Exploring an antibody interface with KorA

The surface of bacterial KorA that this antibody Fv covers includes one face of a helix near the N-terminus, the strands beside it and the loops around them.

The target sequence is: MKMIEQNSVDIAFSQKAAREITVVMRSKREWYFTFIADDPVTGKPNKYTLLTQRGKLRTWADPKYLFKFLHERGVIYGNFKLNQDEKHETNKYSSNSSP

The starting design is: VH: QVQLVQSGAEVKKPGASVKVSCKAFGYIFTAYSIHWVRQAPGQGLEWVGWIFTDDGSTRYAQKFQGRVTMTRDTSISTAYMELSRLRSDDTAVYYCARSILILRPFFDSWGQGTMVTVSS VL: DIQMTQSPSSVSASVGDRVTIACQASQYIRSALNWYQQRPGKAPQLLIYKASTLQSGVPSRFSGSGSGTDFTLTINSLQPEDFATYYCQQSRSVPFTFGGGTKLEIK

Predicted complex (target, then binder):
Amino acid sequence: MKMIEQNSVDIAFSQKAAREITVVMRSKREWYFTFIADDPVTGKPNKYTLLTQRGKLRTWADPKYLFKFLHERGVIYGNFKLNQDEKHETNKYSSNSSP
Amino acid sequence: QVQLVQSGAEVKKPGASVKVSCKAFGYIFTAYSIHWVRQAPGQGLEWVGWIFTDDGSTRYAQKFQGRVTMTRDTSISTAYMELSRLRSDDTAVYYCARSILILRPFFDSWGQGTMVTVSS
Amino acid sequence: DIQMTQSPSSVSASVGDRVTIACQASQYIRSALNWYQQRPGKAPQLLIYKASTLQSGVPSRFSGSGSGTDFTLTINSLQPEDFATYYCQQSRSVPFTFGGGTKLEIK
Repeated sequence: MKMIEQNSVDIAFSQKAAREITVVMRSKREWYFTFIADDPVTGKPNKYTLLTQRGKLRTWADPKYLFKFLHERGVIYGNFKLNQDEKHETNKYSSNSSP
Repeated sequence: QVQLVQSGAEVKKPGASVKVSCKAFGYIFTAYSIHWVRQAPGQGLEWVGWIFTDDGSTRYAQKFQGRVTMTRDTSISTAYMELSRLRSDDTAVYYCARSILILRPFFDSWGQGTMVTVSS
Repeated sequence: DIQMTQSPSSVSASVGDRVTIACQASQYIRSALNWYQQRPGKAPQLLIYKASTLQSGVPSRFSGSGSGTDFTLTINSLQPEDFATYYCQQSRSVPFTFGGGTKLEIK
């Protein structure tokens, strides 16, 4: 997954080079997005995400602001990945709490 | 302010090597690629190669394959181009330039250039 | 390799003139074409990418057009600072080749 600055994200979206935009819930207060675009040299698909100005993954605590960010950039549909509890129905309440 | 600052002019003899540095300021170094372009005196521009600064992967123009090595040091936001077995026709100004990673390359910021002179 | 042919190699014009510069690719490159300006003794500067997209900060008197193999840079109402050498570059495939340049001189 390649991490890029907001200027590059803005150019990619304005040039309609981004596809498969996906909102990811890493935790209840940690949301980010990814998208697919073609590698400029090989033509193969790459996965991209946004960095902060300090070089860390850009995240949002409230997903409302992430959706606003995407909508302002012309995104009207996409995918989402929510964290799922891996406990299945017969073991929904089994003790798997970490300390 | 985005800026690329290159090392100073070099005078070399045929058969020697030269290593030019390119230090990046004002942006996240690993979020862009670095390309190297040269210009012989009174001539046009010639693409030498490309480095992805995050993982260090490279592509070189075929005519330089085997003589050029591009590297980087992400801790100091610096890219390097080394050209070996120098000939007089390698005399040129060598530029570094950055490109975004997501579209076909375009060079939106350039270093000031480094003159490399190869003479006996 | 994709060869880029610029024409003319030089042009003389006056301040206020409209100038066009042509660039032709030896193979289909869609819109993977960039234009650069180089003033004497200076590094090149990006004017246009993706054939027609004006780089931020570049005056609107510059425009680019074309697709496929035939491309044009147009400068409307030349200014004194526009007297420079102009290069096209294809960005479709490695090596990312440049045209031979067009020197724009004061008449």

Structures and binding changes alike come from computational predictions, not measurements. HC and LC mark the binder's heavy and light chains, each numbered sequentially rather than by an antibody scheme. Every variant is built on, and compared with, the best design so far, called the template.

HC I102, in CDR-H3, rests against KorA's A12, F35, A37 and Y48, while LC T53 grazes its Q15. What's the likely effect of HC I102T/LC T53N? Likely a large loss in binding, with no reliable bound pose. A smaller, polar threonine probably suits that hydrophobic patch poorly, though either substitution could be responsible.

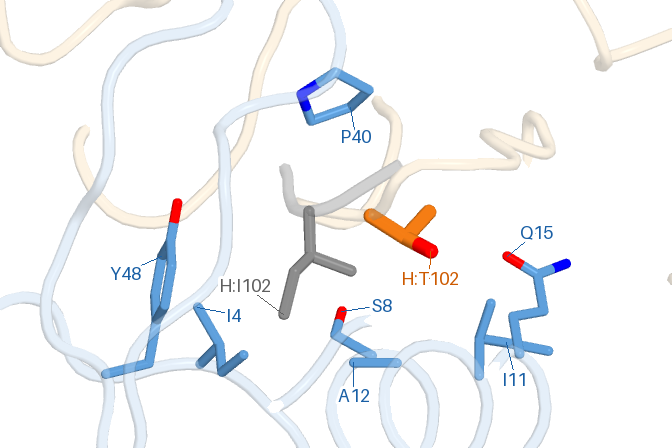
HC I102T near KorA's S8, A12 and Y48, with the old side chain gray, the new one orange and target residues blue. Throughout, dashed lines are the polar contacts of just the one model drawn; a bond that most other predictions lack is treated as absent in the text.

HC Y32 lies against KorA's E5 and hydrogen bonds to it. Does the HC Y32L variant bind less well than the template? Yes, far less well, by prediction. Its placement is uncertain, but leucine has no hydroxyl to offer the glutamate, which suggests that this bond matters.

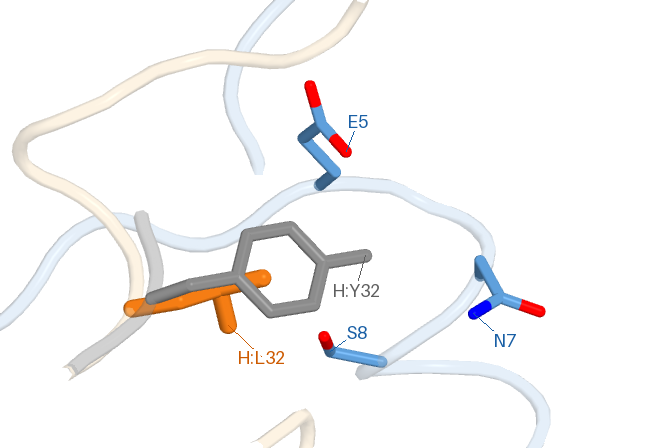
HC Y32L, overlaid on the template's pose, with KorA's E5, N7 and S8.

HC A31 touches KorA's I4, and HC R104 hydrogen bonds to the backbone of its P40. Does HC A31S/R104E compromise binding? Yes, predicted binding falls sharply, and no dependable complex emerges. Glutamate cannot donate arginine's hydrogen bond and may be repelled by KorA's D38 and D39, although the serine could also contribute.

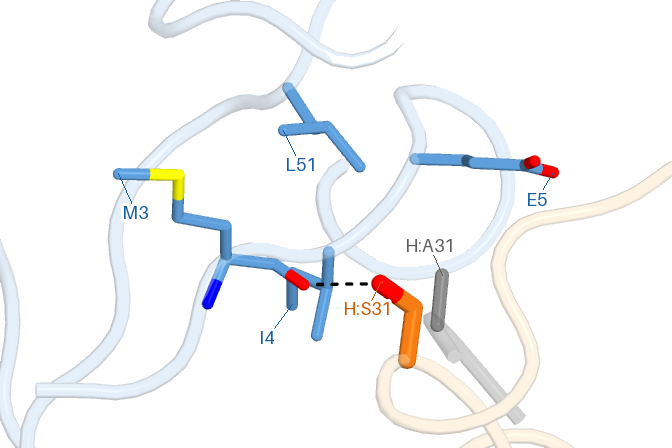
HC A31S with KorA's M3, I4, E5 and L51.

LC V94 only brushes KorA's V41. Would LC V94Y be preferred for engaging the target? No, the template is predicted to bind far better. Tyrosine may be too bulky beside this loop, but there is no trustworthy pose to check.

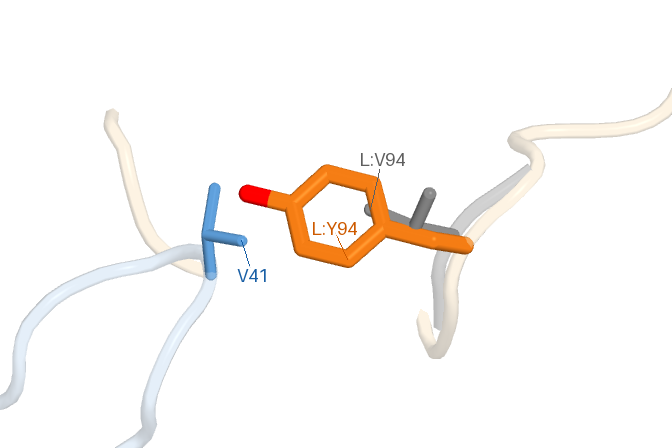
LC V94Y, overlaid on the template's pose, with KorA's V41.

HC Y27 makes glancing contact with KorA's E5. What's the likely effect of HC Y27R? Likely a large loss, despite the complementary charge. The binder finds no convincing position, perhaps because the aromatic ring helps shape CDR-H1.

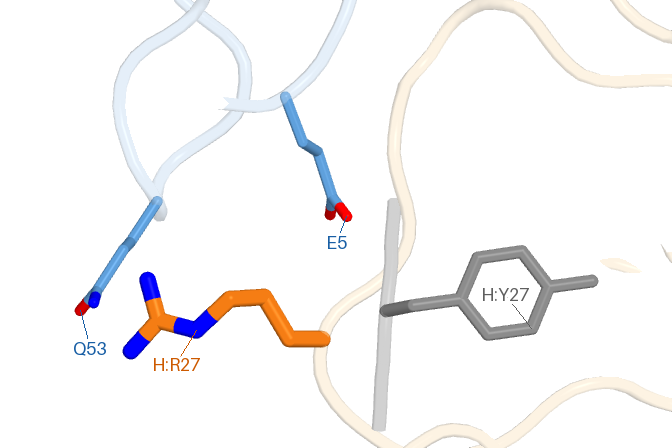
HC Y27R, overlaid on the template's pose, with KorA's E5 and Q53.

HC F52, in CDR-H2, just reaches KorA's K2. Does the HC F52T variant bind less well? No, it is predicted to bind better, and it becomes the template. Threonine hardly touches K2 either, but HC D55 now forms a salt bridge with that lysine. Removing the ring plausibly gives the charges room to meet.

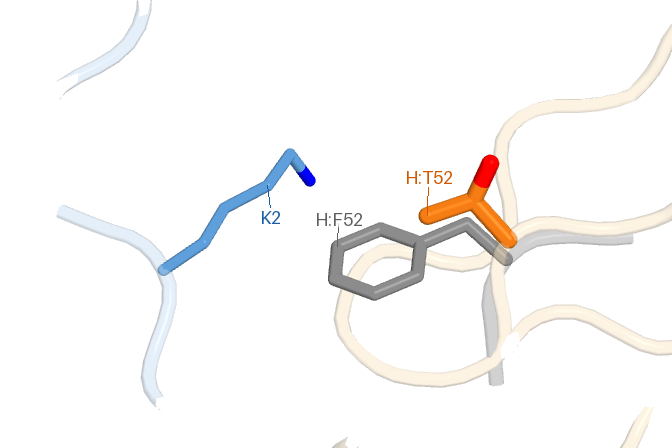
HC F52T with KorA's K2.

HC I28 lies against KorA's E5, L51, Q53 and G55, and HC L103 against its Q15. Does HC I28T/L103F compromise binding? Yes, modelled binding weakens. HC T28 adds a hydrogen bond to E5 but stays snug only against L51. HC F103 keeps the Q15 contact, while HC R104 loses its bond to KorA's P40. The losses may outweigh the gains, which include a backbone hydrogen bond from HC L101 to KorA's Y48.

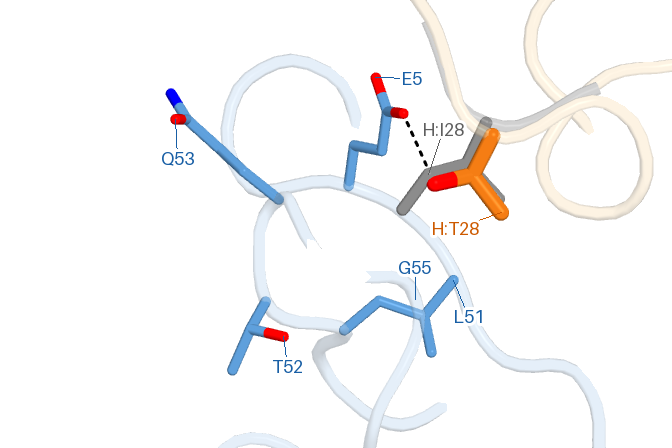
HC I28T with KorA's E5, L51, Q53 and G55.

The template thus still has HC L103 against KorA's Q15. Would HC L103Y be preferred? No, the template is expected to bind far better. The variant cannot be placed with confidence, possibly because the loop, as it stands, cannot accommodate the larger side chain.

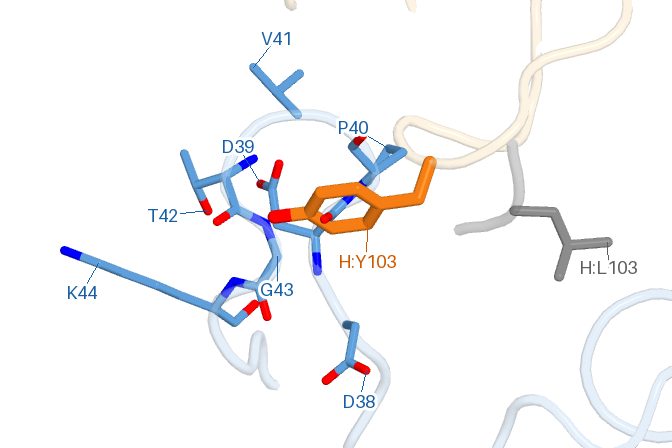
HC L103Y, overlaid on the template's pose, with KorA's D38 through K44.

HC F106 skims KorA's I11, while HC I28 covers the patch around its L51. What's the likely effect of HC I28T/F106L? Likely a loss in binding. Threonine again adds a hydrogen bond to KorA's E5 while giving up Q53 and G55. HC L106 makes no lasting contact, though HC L103 now reaches I11. Two weaker variants share HC I28T, which casts suspicion on it without isolating it.

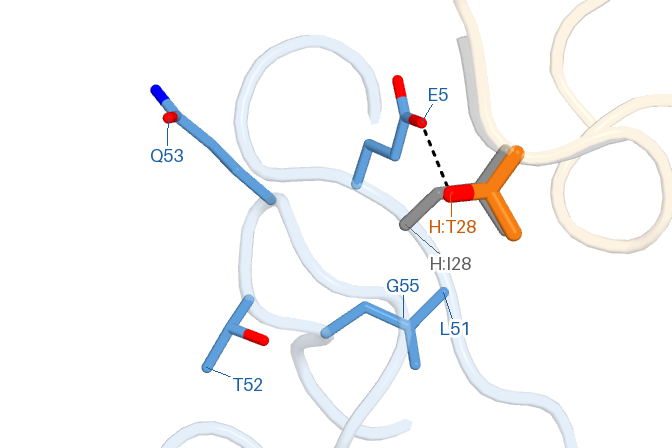
HC I28T beside KorA's E5, L51, Q53 and G55.

HC R104 donates a hydrogen bond to the backbone of KorA's P40. Does the HC R104H variant bind less well? No, about as well in the prediction, so the template stays. Histidine leans on P40 instead, and the salt bridge between HC D55 and KorA's K2 disappears. Contact between the two rings may offset the lost polar interactions.

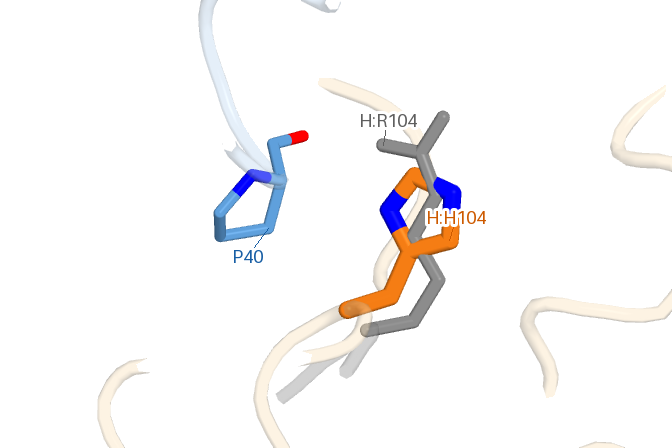
HC R104H with KorA's P40.

HC Y27 still sits at the fringe of KorA's E5. Does HC Y27K compromise binding? Yes, computed binding drops. Lysine forms a salt bridge with E5, but HC A31 leaves KorA's I4 and HC D55 loses its bridge to K2. With both arginine and lysine faring worse, tyrosine's support of the loop seems more valuable than a positive charge.

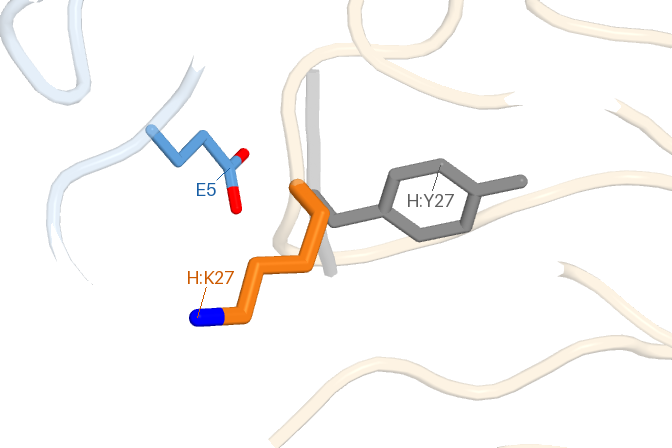
HC Y27K with KorA's E5.

LC Y49, a framework residue, lightly touches KorA's I11 and Q15. Would LC Y49F be preferred? No, neither is predicted to bind better, and tyrosine stays. Phenylalanine settles against I11, so the hydroxyl appears to matter little.

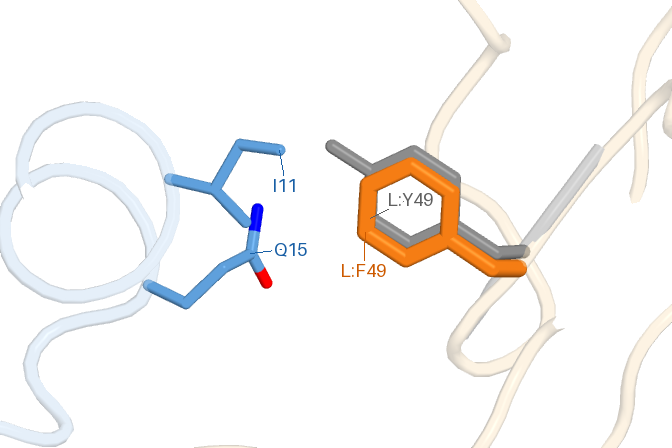
LC Y49F with KorA's I11 and Q15.

HC R98, at the base of CDR-H3, has only marginal contact with KorA's E5. What's the likely effect of HC R98Y? Likely a large loss, with no credible pose. So faint a contact doesn't explain this, but arginine may brace the loop or supply useful charge near the glutamate.

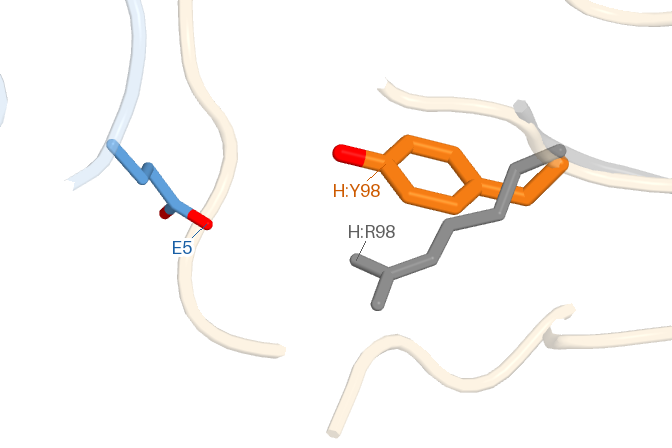
HC R98Y, overlaid on the template's pose, with KorA's E5.

HC L101 contacts KorA's I4, and HC L103 its Q15. Does the HC L101I/L103Y variant bind less well? No, it is predicted to bind far better, and both substitutions join HC F52T in the template. HC I101 fits against KorA's K2, I4 and Y48, with a backbone hydrogen bond to Y48, while HC Y103 spans I11 and Q15 on the helix. HC W50 and R59 reach KorA's T42 and HC I102 reaches its S8, although HC I28, A31 and I100 give up some contact.

HC L103Y alone does badly on the same template, so the isoleucine makes the difference when tyrosine is present. Branching closer to the backbone may set the loop in a shape that lets the ring lie along the helix. Whether HC L101I would help alone is untested.

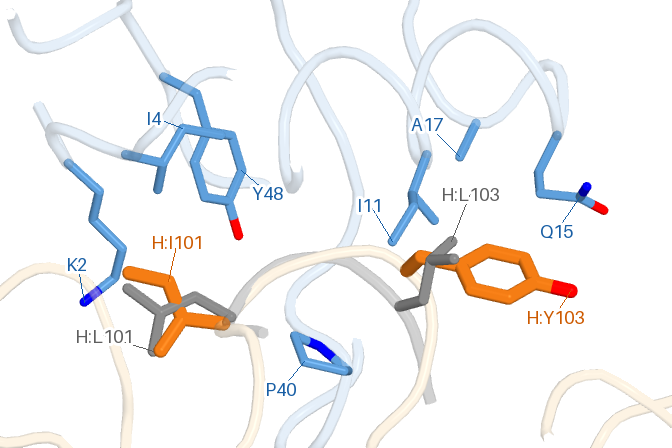
HC L101I/L103Y with KorA's K2, I4, I11, Q15 and Y48.

In this template, HC P105 rests on KorA's P40 and HC F106 on its I11. Does HC P105L/F106L compromise binding? Yes, severely, according to the prediction. HC L105 still meets P40, but HC L106 lets go of I11, and CDR-H2 loses contacts with KorA's V41 and T42. A new salt bridge from HC R104 to KorA's D39 does not compensate. Proline's rigidity, phenylalanine's reach or both probably keep CDR-H3 seated.

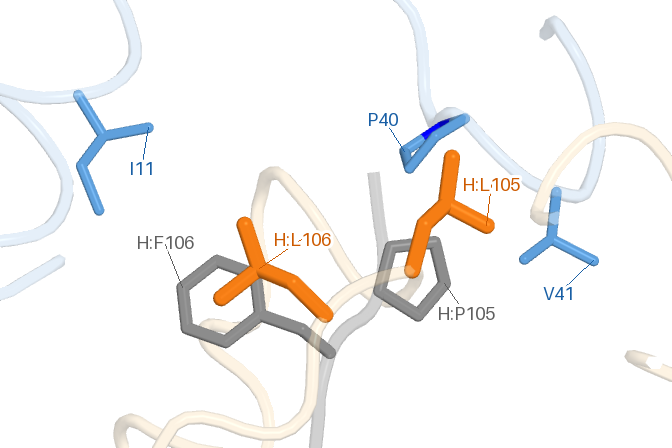
HC P105L/F106L with KorA's I11, P40 and V41.

HC I28 now touches KorA's L51 and G55, and HC I100 its I11. Would HC I28Y/I100L be preferred? No, the template has far better predicted binding, and the variant has no well-defined pose. Tyrosine might crowd its site, or leucine might reshape CDR-H3, but the two effects cannot be separated.

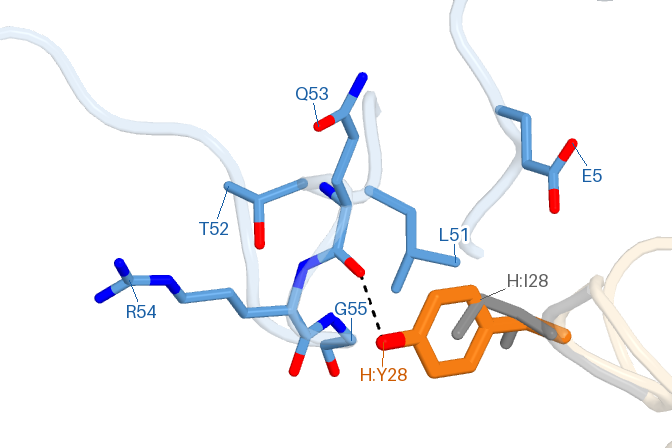
HC I28Y with KorA's E5 and L51 through G55.

HC Y103 lies across KorA's I11 and Q15, while LC V94 grazes its V41. What's the likely effect of HC Y103S/LC V94T? Likely a large loss in binding. Serine scarcely reaches the helix, and HC W50 and R59 lose contacts with KorA's loop at V41 and T42, even as HC R104 regains its hold on P40. LC T94 grazes V41 much as valine does, so the missing ring is the likelier cause, though it is not tested alone.

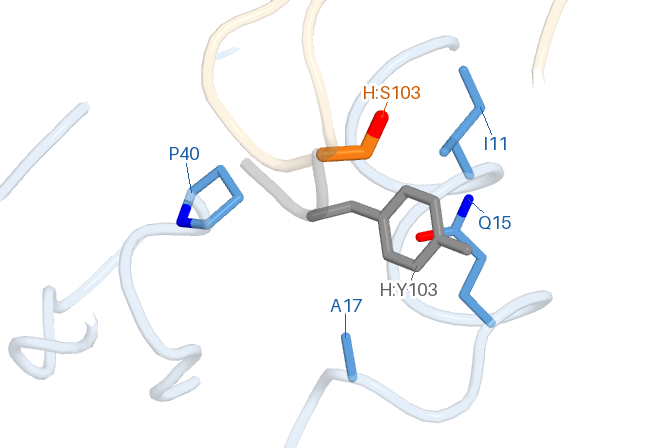
HC Y103S with KorA's I11, Q15, A17 and P40.

The best design overall carries HC F52T/L101I/L103Y. It is predicted to bind far better than the start, with moderate confidence in the modelled interface.

Its sequence is: VH: QVQLVQSGAEVKKPGASVKVSCKAFGYIFTAYSIHWVRQAPGQGLEWVGWITTDDGSTRYAQKFQGRVTMTRDTSISTAYMELSRLRSDDTAVYYCARSIIIYRPFFDSWGQGTMVTVSS VL: DIQMTQSPSSVSASVGDRVTIACQASQYIRSALNWYQQRPGKAPQLLIYKASTLQSGVPSRFSGSGSGTDFTLTINSLQPEDFATYYCQQSRSVPFTFGGGTKLEIK

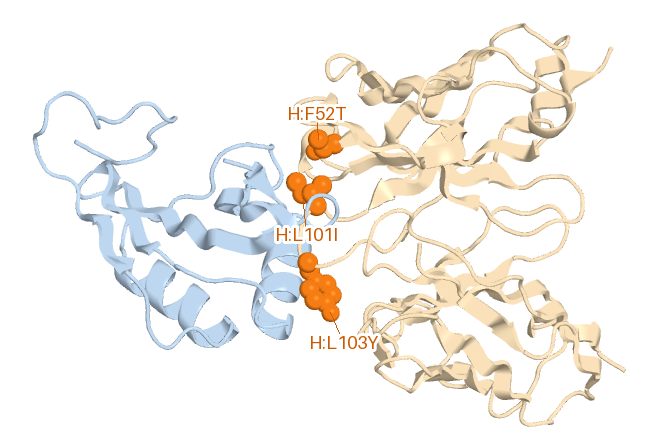
The final complex, with KorA pale blue, the binder pale orange and the side chains of HC F52T/L101I/L103Y as orange spheres.

Against KorA, the predictions favor a largely hydrophobic CDR-H3. HC I102 sits between the target's helix and strands, against A12, F35, A37 and Y48. Flanking it, the branched HC I101 and aromatic HC Y103 are favored as a pair. HC I100 and F106 cover KorA's I11, and HC P105 meets its P40, where HC position 104 accepts arginine or histidine.

Around that core, the predictions favor a hydrogen-bonding tyrosine at HC 32 for KorA's E5 and an isoleucine at HC 28 for its L51 and G55. A small threonine at HC 52 accompanies salt bridges from HC D54 and D55 to KorA's K2, while HC W50 and R59 cover its V41 and T42. The light chain plays a smaller part, with LC K50 on KorA's Q15 and LC F96 on its V41.

The changes to avoid, by these predictions, are small polar side chains at the hydrophobic contacts, a positive charge at HC 27, and tyrosine at HC 98 or LC 94. A new hydrogen bond or salt bridge is a poor guide by itself, since variants that gain one can still fall behind when the packing around them loosens.